# Antibody mutations at the surface of a Chloroflexota glutathione S-transferase

A glutamate on a helix of the target, a glutathione S-transferase from Chloroflexota, lay among residues from every heavy-chain CDR of the starting antibody Fv. The site also included a second helix, several loops and a patch of β-strands. All structures and binding effects described here were predicted by computation and are not experimental findings.

Target sequence, possibly a single domain: MGEYRPASLAVEGFIHASLPGQVLGVANRFYAGRQDLLLLWIDPQRLRPTIRYELADGDLFPHLYGALNLEAVLAVVSFQPDADGIFRRLPPGA

Starting Fv: VH: EVQLQQSGAELVKAGASVKLSCPASGLTDTSYNMHWVKQRPEQGLEWIGRINISKGDTKFDPKFQGKATITADTSSNTAYLQLSSLTSEDTAVYYCARRYHIHFDYWGQGTTLTVSS VL: DIQMTQSSSSFSVSLGDRVTITCKATEDIEFYLAWYQQKPGSAPRLLISGASVLYTGVPSRFSGSGSGKDYTLSITSLQTEDVATYYCQQIYKLPFTFGGGTKLEIK

The predicted pose of the binder on its target:
């Protein structure tokens, strides 16, 4: 069974996820300037781990309490900032 | 404004236990980890462990297993560090620090613990 | 456990200098590296997370770089208020571990 276990699952106890409208804010807050990001589009109906929407920095963010099962991943796309290191657009498929 | 206002300095005899508190004010988030860090001049900064505020689960550096207990009271937004069987090696400044994602962004001012023989 | 080594325990510096502090991990920590500033009597202050992401309110003369096992904090145009001890920390795997610290002193 394919699954994804990022460092945050082991060290924080959950996986950080975002709704489409939250992605650019999160990318700029935690990943500004990174050229190597992939954006995983996830179908919440296919997720096995519990999703909790929890208040952080004034907004409700989805946190996955368990490994991300790969059957829930609909697409994987490259996610690039503009030349100045700022993320301003979601890639197609948002 | 977010403040972690740690409890005051403690002078405690060897062999006893102590419970340090870290009340958080101005922090409305319901999901984050609270961490505890020990600092001694000769040993630098040492991570002790953390508690997930929303779930209550804990993780520890193996060196502090059996020495340290971390708890939280969500109604008062306070985390606690209990240290048992105190020795002179426990004399240090203890910090609480809030982590969310990659940021350890809020730190308490530190509590000085002195263990006397 | 992942060990973090800072190459120097202290630097003697002059105001206006460019200062570079290095931090080496015993294994790849995949950019999960933070830098802190600490002044006597105070808690550590977050400067940089994710190896290169400047935290809110931190002056732009601070910058971070590196990958894999090797990471660097740079301070351009050193100011009086930058005299402090600087720590790196890996936040990739438990237990989290800190470098030994680098104290900046004015010559």
């Amino acid at each position: 069974m394919g699954e994804y276990r990022p460092a945050s699952l082991a060290v924080e106890g959950f996986i950080h996820a975002s709704l489409p409208g939250q992605v650019l804010g999160v990318a700029n807050r935690f990943y500004a300037g990174r050229q190597d990001l992939l954006l995983l589009w996830i179908d919440p109906q296919r997720l096995r781990p519990t999703i909790r929407y929890e208040l952080a920095d004034g907004d409700l963010f989805p946190h996955l309490y368990g490994a991300l099962n790969l059957e829930a991943v609909l697409a994987v796309v490259s996610f690039q900032p503009d030349a100045d290191g700022i993320f301003r657009r979601l890639p197609p498929g948002a | 404004e977010v403040q972690l206002q740690q409890s005051g300095a403690e002078l405690v005899k060897a062999g006893a236990s102590v419970k340090l508190s870290c009340p958080a004010s101005g922090l409305t988030d319901t999901s984050y980890n609270m961490h505890w860090v020990k600092q001694r001049p000769e040993q630098g900064l040492e991570w002790i462990g953390r508690i997930n505020i929303s779930k209550g689960d804990t993780k520890f550096d193996p060196k502090f297993q059996g020495k340290a207990t971390i708890t939280a009271d969500t109604s008062s937004n306070t985390a606690y560090l209990q240290l048992s069987s105190l020795t002179s090696e426990d004399t240090a400044v203890y910090y609480c620090a809030r982590r969310y994602h990659i940021h350890f962004d809020y730190w308490g001012q530190g509590t000085t613990l002195t263990v006397s023989s | 456990d992942i060990q973090m080594t800072q190459s120097s325990s202290s630097f003697s510096v002059s105001l206006g200098d460019r200062v570079t502090i290095t931090c080496k991990a015993t294994e790849d920590i995949e950019f999960y590296l933070a830098w802190y500033q600490q002044k006597p009597g105070s808690a550590p202050r977050l400067l940089i997370s994710g190896a290169s992401v400047l935290y809110t309110g931190v002056p732009s003369r601070f910058s971070g770089s590196g990958s894999g096992k090797d990471y660097t904090l740079s301070i351009t145009s050193l100011q009086t208020e930058d005299v402090a001890t600087y720590y790196c920390q890996q936040i990739y795997k438990l237990p989290f571990t800190f470098g030994g610290g680098t104290k900046l002193e004015i010559k």

Residues were numbered sequentially along each chain, not by an antibody convention. Each variant was made from the baseline, the best design up to that point, and compared with it.

## Around target E12 and F30

When heavy-chain N33K was applied, predicted binding weakened sharply. The CDR-H1 asparagine had packed against target E12 and hydrogen-bonded to its backbone, whereas the variant could not be placed reliably on the target. Although lysine complements glutamate in charge, it was perhaps too long to replace a short amide here.

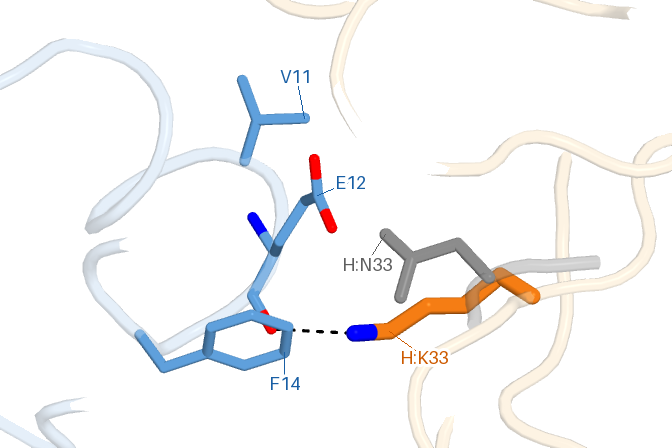
Heavy-chain N33K near target V11, E12 and F14, with the old side chain in gray, the new one in orange and target residues in blue. Here and below, any dashes link polar atoms that lie close in one sampled model; the discussion ignores those that don't recur across predictions.

Heavy-chain I102L was predicted to be a neutral change. In CDR-H3, leucine kept the packing against target F30 and also reached target Y31. That gain may have been offset by losses elsewhere, including the hydrogen bond from heavy-chain N33 to the target E12 backbone. The baseline kept isoleucine.

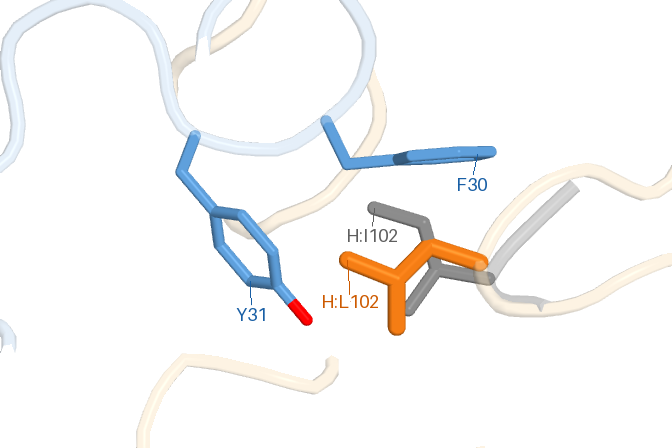
Heavy-chain I102L beside target F30 and Y31.

The heavy-chain R99I variant was expected to bind far less tightly than the baseline. This CDR-H3 arginine had rested against target E12, and without it no dependable binding arrangement emerged. A long, positive side chain plausibly suited the acidic neighbor better than a branched hydrocarbon did.

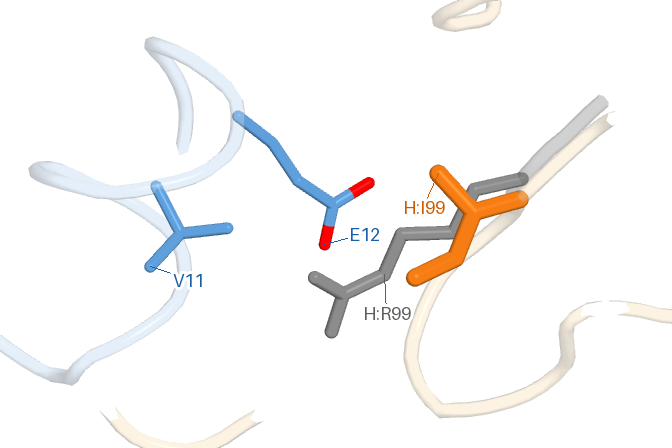
Heavy-chain R99I next to target V11 and E12.

## The target H16 and H63 region and its borders

When heavy-chain D29S, N52H and Y100L were applied together, modelled binding fell steeply and the complex became uncertain. Heavy-chain D29 had touched target L55, A56 and D57, and heavy-chain N52 had bonded to the target E12 backbone. Heavy-chain Y100 had packed among target H16, F30, A56 and H63 while hydrogen-bonding to both histidines. Leucine cannot form such bonds, but this variant did not separate the three mutations.

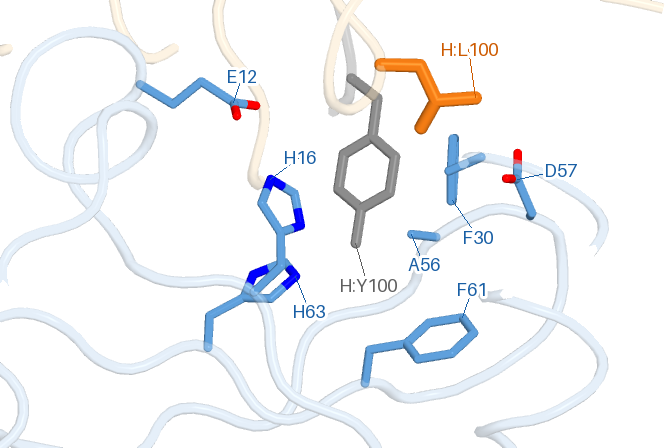
Heavy-chain Y100L, overlaid on the baseline pose, among target H16, F30, A56 and H63.

Heavy-chain T30S and R98T with light-chain L94I gave what was probably a much worse binder, with no reliable placement in the model. In the baseline, heavy-chain T30 had bonded to the target L55 backbone, heavy-chain R98 had formed a salt bridge with target D57, and light-chain L94 had packed on target V11. Removing the charge was the most drastic chemical change, although any of the three could have contributed.

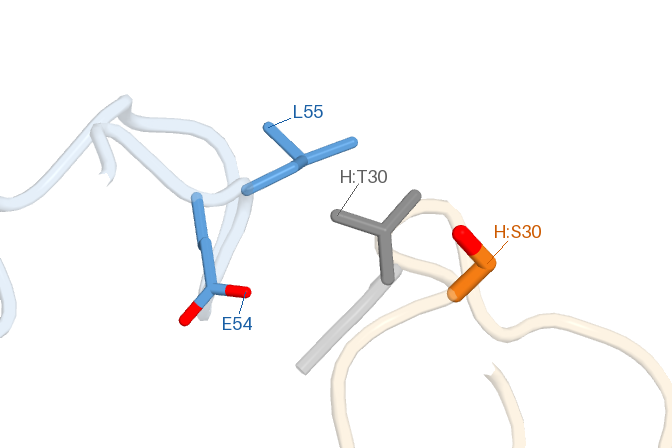
Heavy-chain T30S, overlaid on the baseline pose, near target E54 and L55.

The heavy-chain R50K variant was predicted to bind about as tightly as the baseline and was not retained. The CDR-H2 arginine had hydrogen-bonded to the target V11 backbone, while lysine only grazed target V11 and E12. Heavy-chain Y100 gained packing on target F14, and other contacts lapsed. The arginine's bond therefore appeared dispensable, at least with the positive charge preserved.

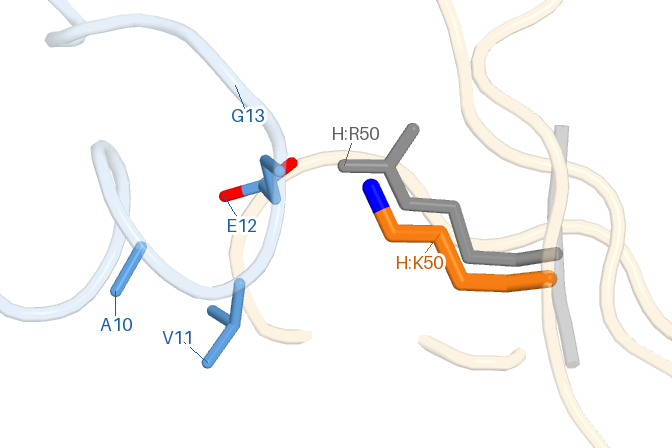
Heavy-chain R50K facing target A10, V11, E12 and G13.

When heavy-chain Y100K was applied alone, computed binding dropped severely. No credible complex remained once the tyrosine's packing and its bonds to target H16 and H63 were removed. This part of the target seemed to need a flat ring with a polar tip, which neither lysine nor the earlier leucine supplied.

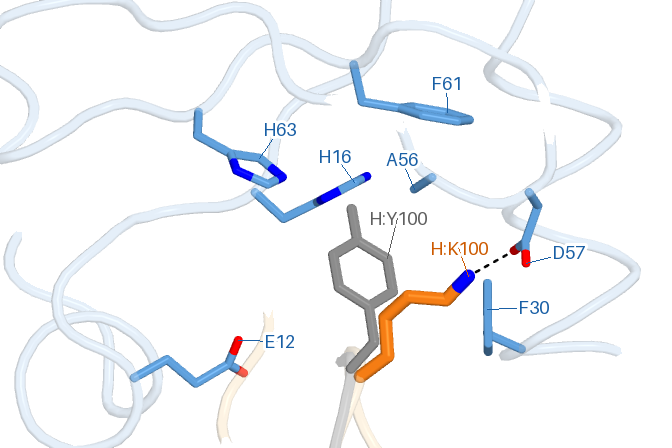
Heavy-chain Y100K among target H16, F30, A56, F61 and H63.

Heavy-chain D29Y was probably neutral for predicted binding, leaving the baseline unchanged. The aspartate had bonded to the backbone of target D57 despite their like charges. Tyrosine removed that repulsion, packed on target A56 and D57, and hydrogen-bonded to target R29, while heavy-chain T28 gained backbone bonds to target D57 and G58. Heavy-chain N52 and S54 lost hydrogen bonds, however, suggesting a trade between CDR-H1 and CDR-H2.

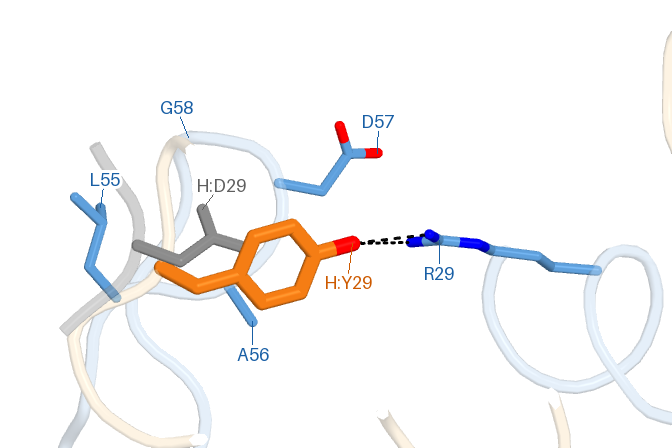
Heavy-chain D29Y near target R29, A56, D57 and G58.

## The target E54 strand and the V11 helix

The variant combining heavy-chain S31R with light-chain I91A and F96W was expected to bind much less tightly than the baseline. Its position on the target was unresolved. The serine had hydrogen-bonded to target E54 and H63, while light-chain F96 had packed on target V11 and light-chain I91 had only brushed it. Arginine or tryptophan may have crowded the interface, but neither was isolated.

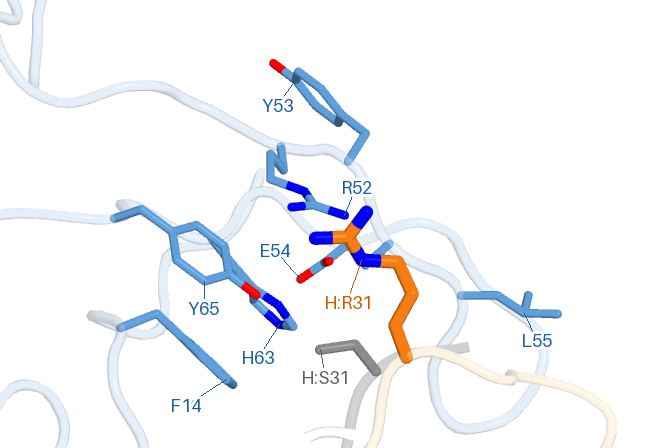
Heavy-chain S31R, overlaid on the baseline pose, near target E54, L55, H63 and Y65.

When heavy-chain N33D was applied, predicted binding weakened. Aspartate lost the asparagine's packing and its bond to the target E12 backbone, and placed a negative charge near that glutamate. Heavy-chain N52 and S54 also lost hydrogen bonds. Together with the lysine result, this suggested a preference for a compact, neutral hydrogen-bonding group.

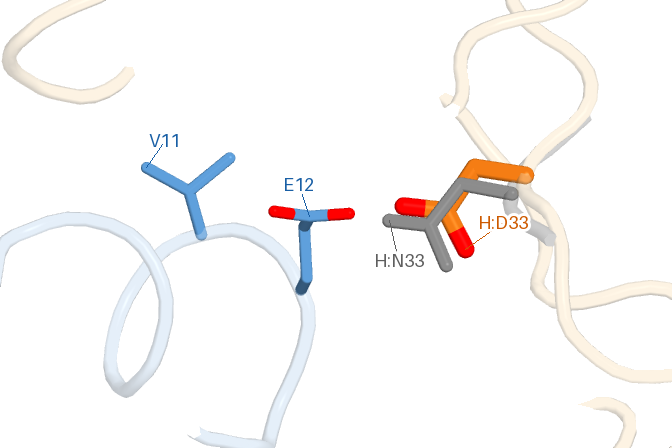
Heavy-chain N33D beside target V11 and E12.

Heavy-chain Y100R with light-chain V53I and L94Q produced a probably far worse binder, for which the model settled on no convincing complex. The two light-chain residues had packed on target Y31 and V11, respectively. Their share of the loss was unknown, but the result agreed with the earlier replacements of the tyrosine between target H16 and H63.

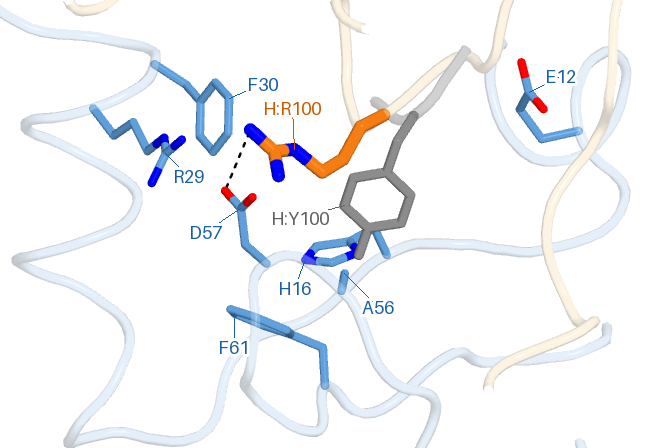
Heavy-chain Y100R among target H16, F30, A56, D57 and F61.

The heavy-chain S31G variant was predicted to bind far more tightly and became the new baseline. Glycine gave up the serine's hydrogen bonds to target E54 and H63 and instead formed a backbone-to-backbone bond with target L55. Heavy-chain N52 also switched its bond from the target E12 backbone to target Y65, which heavy-chain S54 released. Removing the side chain may have let CDR-H1 settle more comfortably against the strand, consistent with the poor result when arginine occupied this position.

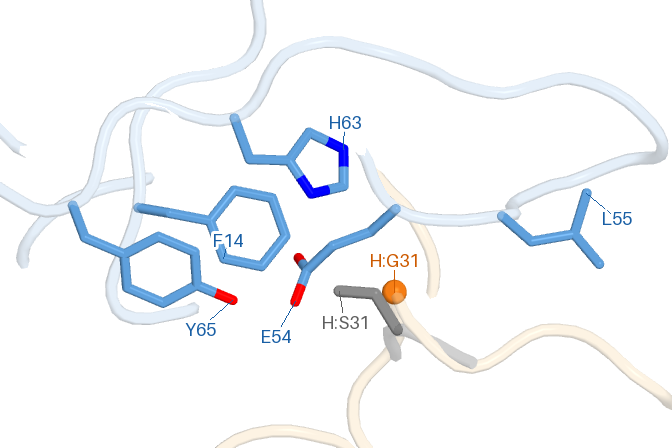
Heavy-chain S31G against target E54, L55, H63 and Y65.

## Around target D57, Y65 and R29

When heavy-chain D29S, K55N and H103E were applied to this glycine baseline, modelled binding weakened. Each looked electrostatically reasonable: serine replaced a repulsion with a hydrogen bond to target D57, asparagine removed a positive charge near target R52, and glutamate formed a salt bridge with target R29. However, packing on target R52 and Y65 faded, and heavy-chain Y100 lost its bond to target H16. Those losses may have outweighed the improved charge pairing.

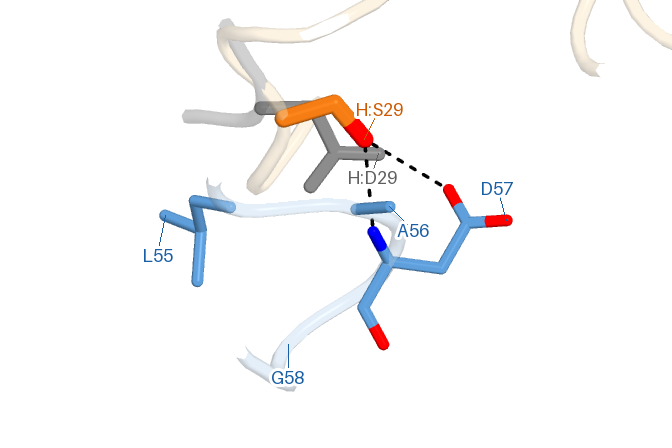
Heavy-chain D29S near target L55, A56, D57 and G58.

Heavy-chain N52H and K55N with light-chain F96L gave a better predicted binder, and all three joined S31G in the baseline. Histidine kept the hydrogen bond to target Y65 and added packing on target F14 and Y65. Asparagine removed the like charge near target R52, while leucine made only faint contact with target V11. Heavy-chain T30 and G31 lost their backbone bonds to target L55, so the variant fared well without them. The new ring packing was a plausible benefit, but no single mutation could be credited.

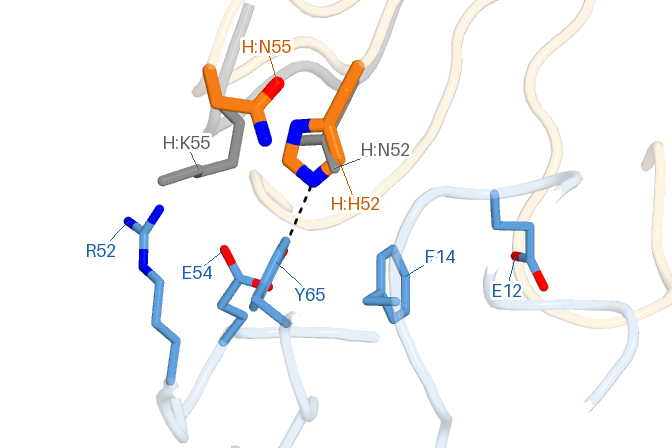
Heavy-chain N52H and K55N near target F14, R52, E54 and Y65.

The variant carrying heavy-chain D29A, H101F and H103E was expected to bind far less tightly than the updated baseline. Alanine made no lasting contact with the target. Phenylalanine preserved the histidine's packing and backbone bond to target E12 but could not hydrogen-bond to target Y31. Glutamate again paired with target R29, while heavy-chain Y100 lost packing on target F14 and F30. The decline could have arisen from the missing polar contacts, a disturbed tyrosine, or both.

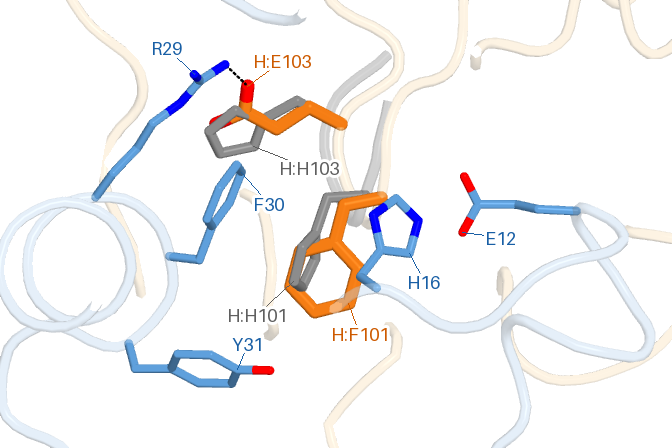
Heavy-chain H101F and H103E near target H16, R29, F30 and Y31.

When heavy-chain D29S was applied alone, predicted binding stayed about the same, and the baseline kept aspartate. Serine bonded to both the backbone and side chain of target D57, and heavy-chain T28 gained backbone contacts, but packing on target L55 and A56 was lost. Since D29S was neutral here and K55N had appeared in an improved variant, H103E became the likeliest liability in their earlier combination, although it was never tested alone.

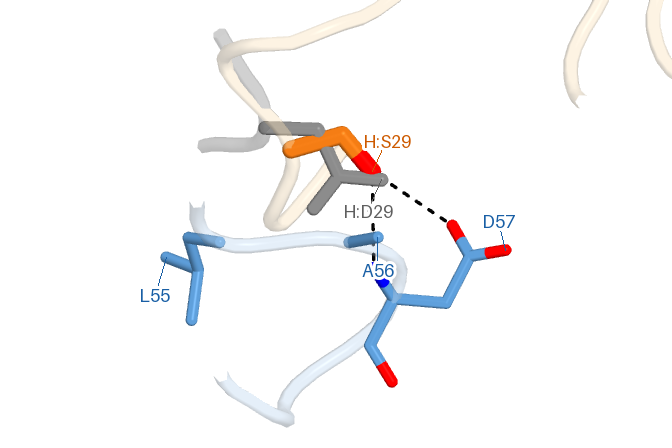
Heavy-chain D29S beside target L55, A56 and D57.

Heavy-chain R98Q was predicted to give a much worse binder. The arginine's salt bridge with target D57 disappeared, and glutamine found no stable partner on the target. Heavy-chain Y100 also lost packing on target F30, as did light-chain V53 on target Y31. With the earlier threonine-containing variant, this suggested that the charge pair helped hold the wider interface in place.

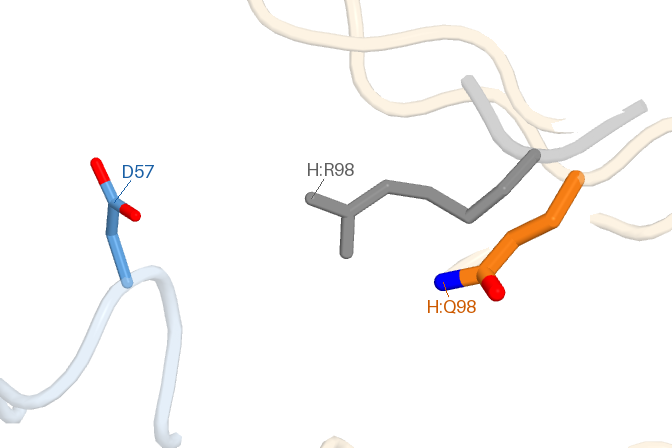
Heavy-chain R98Q opposite target D57.

## The interface as a whole

The best design carried heavy-chain S31G, N52H and K55N and light-chain F96L. It was predicted to bind far better than the starting Fv, with a confidently modelled interface.

Final Fv: VH: EVQLQQSGAELVKAGASVKLSCPASGLTDTGYNMHWVKQRPEQGLEWIGRIHISNGDTKFDPKFQGKATITADTSSNTAYLQLSSLTSEDTAVYYCARRYHIHFDYWGQGTTLTVSS VL: DIQMTQSSSSFSVSLGDRVTITCKATEDIEFYLAWYQQKPGSAPRLLISGASVLYTGVPSRFSGSGSGKDYTLSITSLQTEDVATYYCQQIYKLPLTFGGGTKLEIK

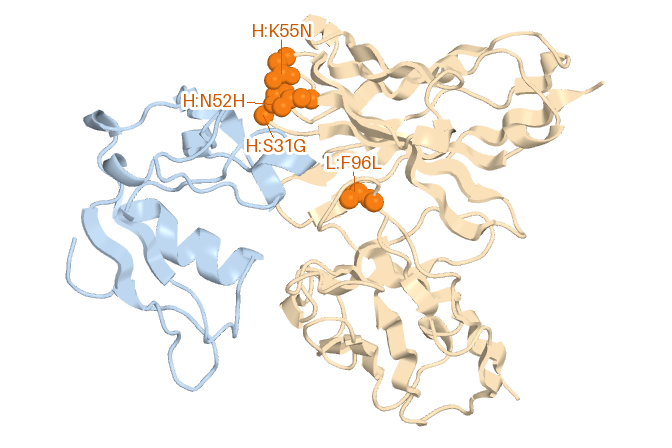
The final complex, with the target in pale blue, the binder in pale orange and side chains differing from the start as orange spheres.

The predictions favored an interface built on CDR-H3, with heavy-chain Y100 packing among aromatic target residues and bonding to target H16 and H63, heavy-chain R98 pairing with target D57, and heavy-chain R99 lying against target E12. Beside that glutamate, they favored neutral asparagine at heavy-chain position 33. Against the target E54 strand, glycine at heavy-chain position 31 gave the clearest predicted gain. Histidine at heavy-chain position 52, against target F14 and Y65, was favored as part of a set with heavy-chain N55 and light-chain L96.

There was more latitude at heavy-chain positions 29, 50 and 102, which tolerated serine or tyrosine, lysine, and leucine, respectively. The predictions argued against replacing the central tyrosine, neutralizing either of the two CDR-H3 arginines, or charging heavy-chain position 33. Less directly, they favored keeping heavy-chain H101 and H103, since both variants that gained a salt bridge to target R29 also lost heavy-chain Y100 contacts and had weaker predicted binding.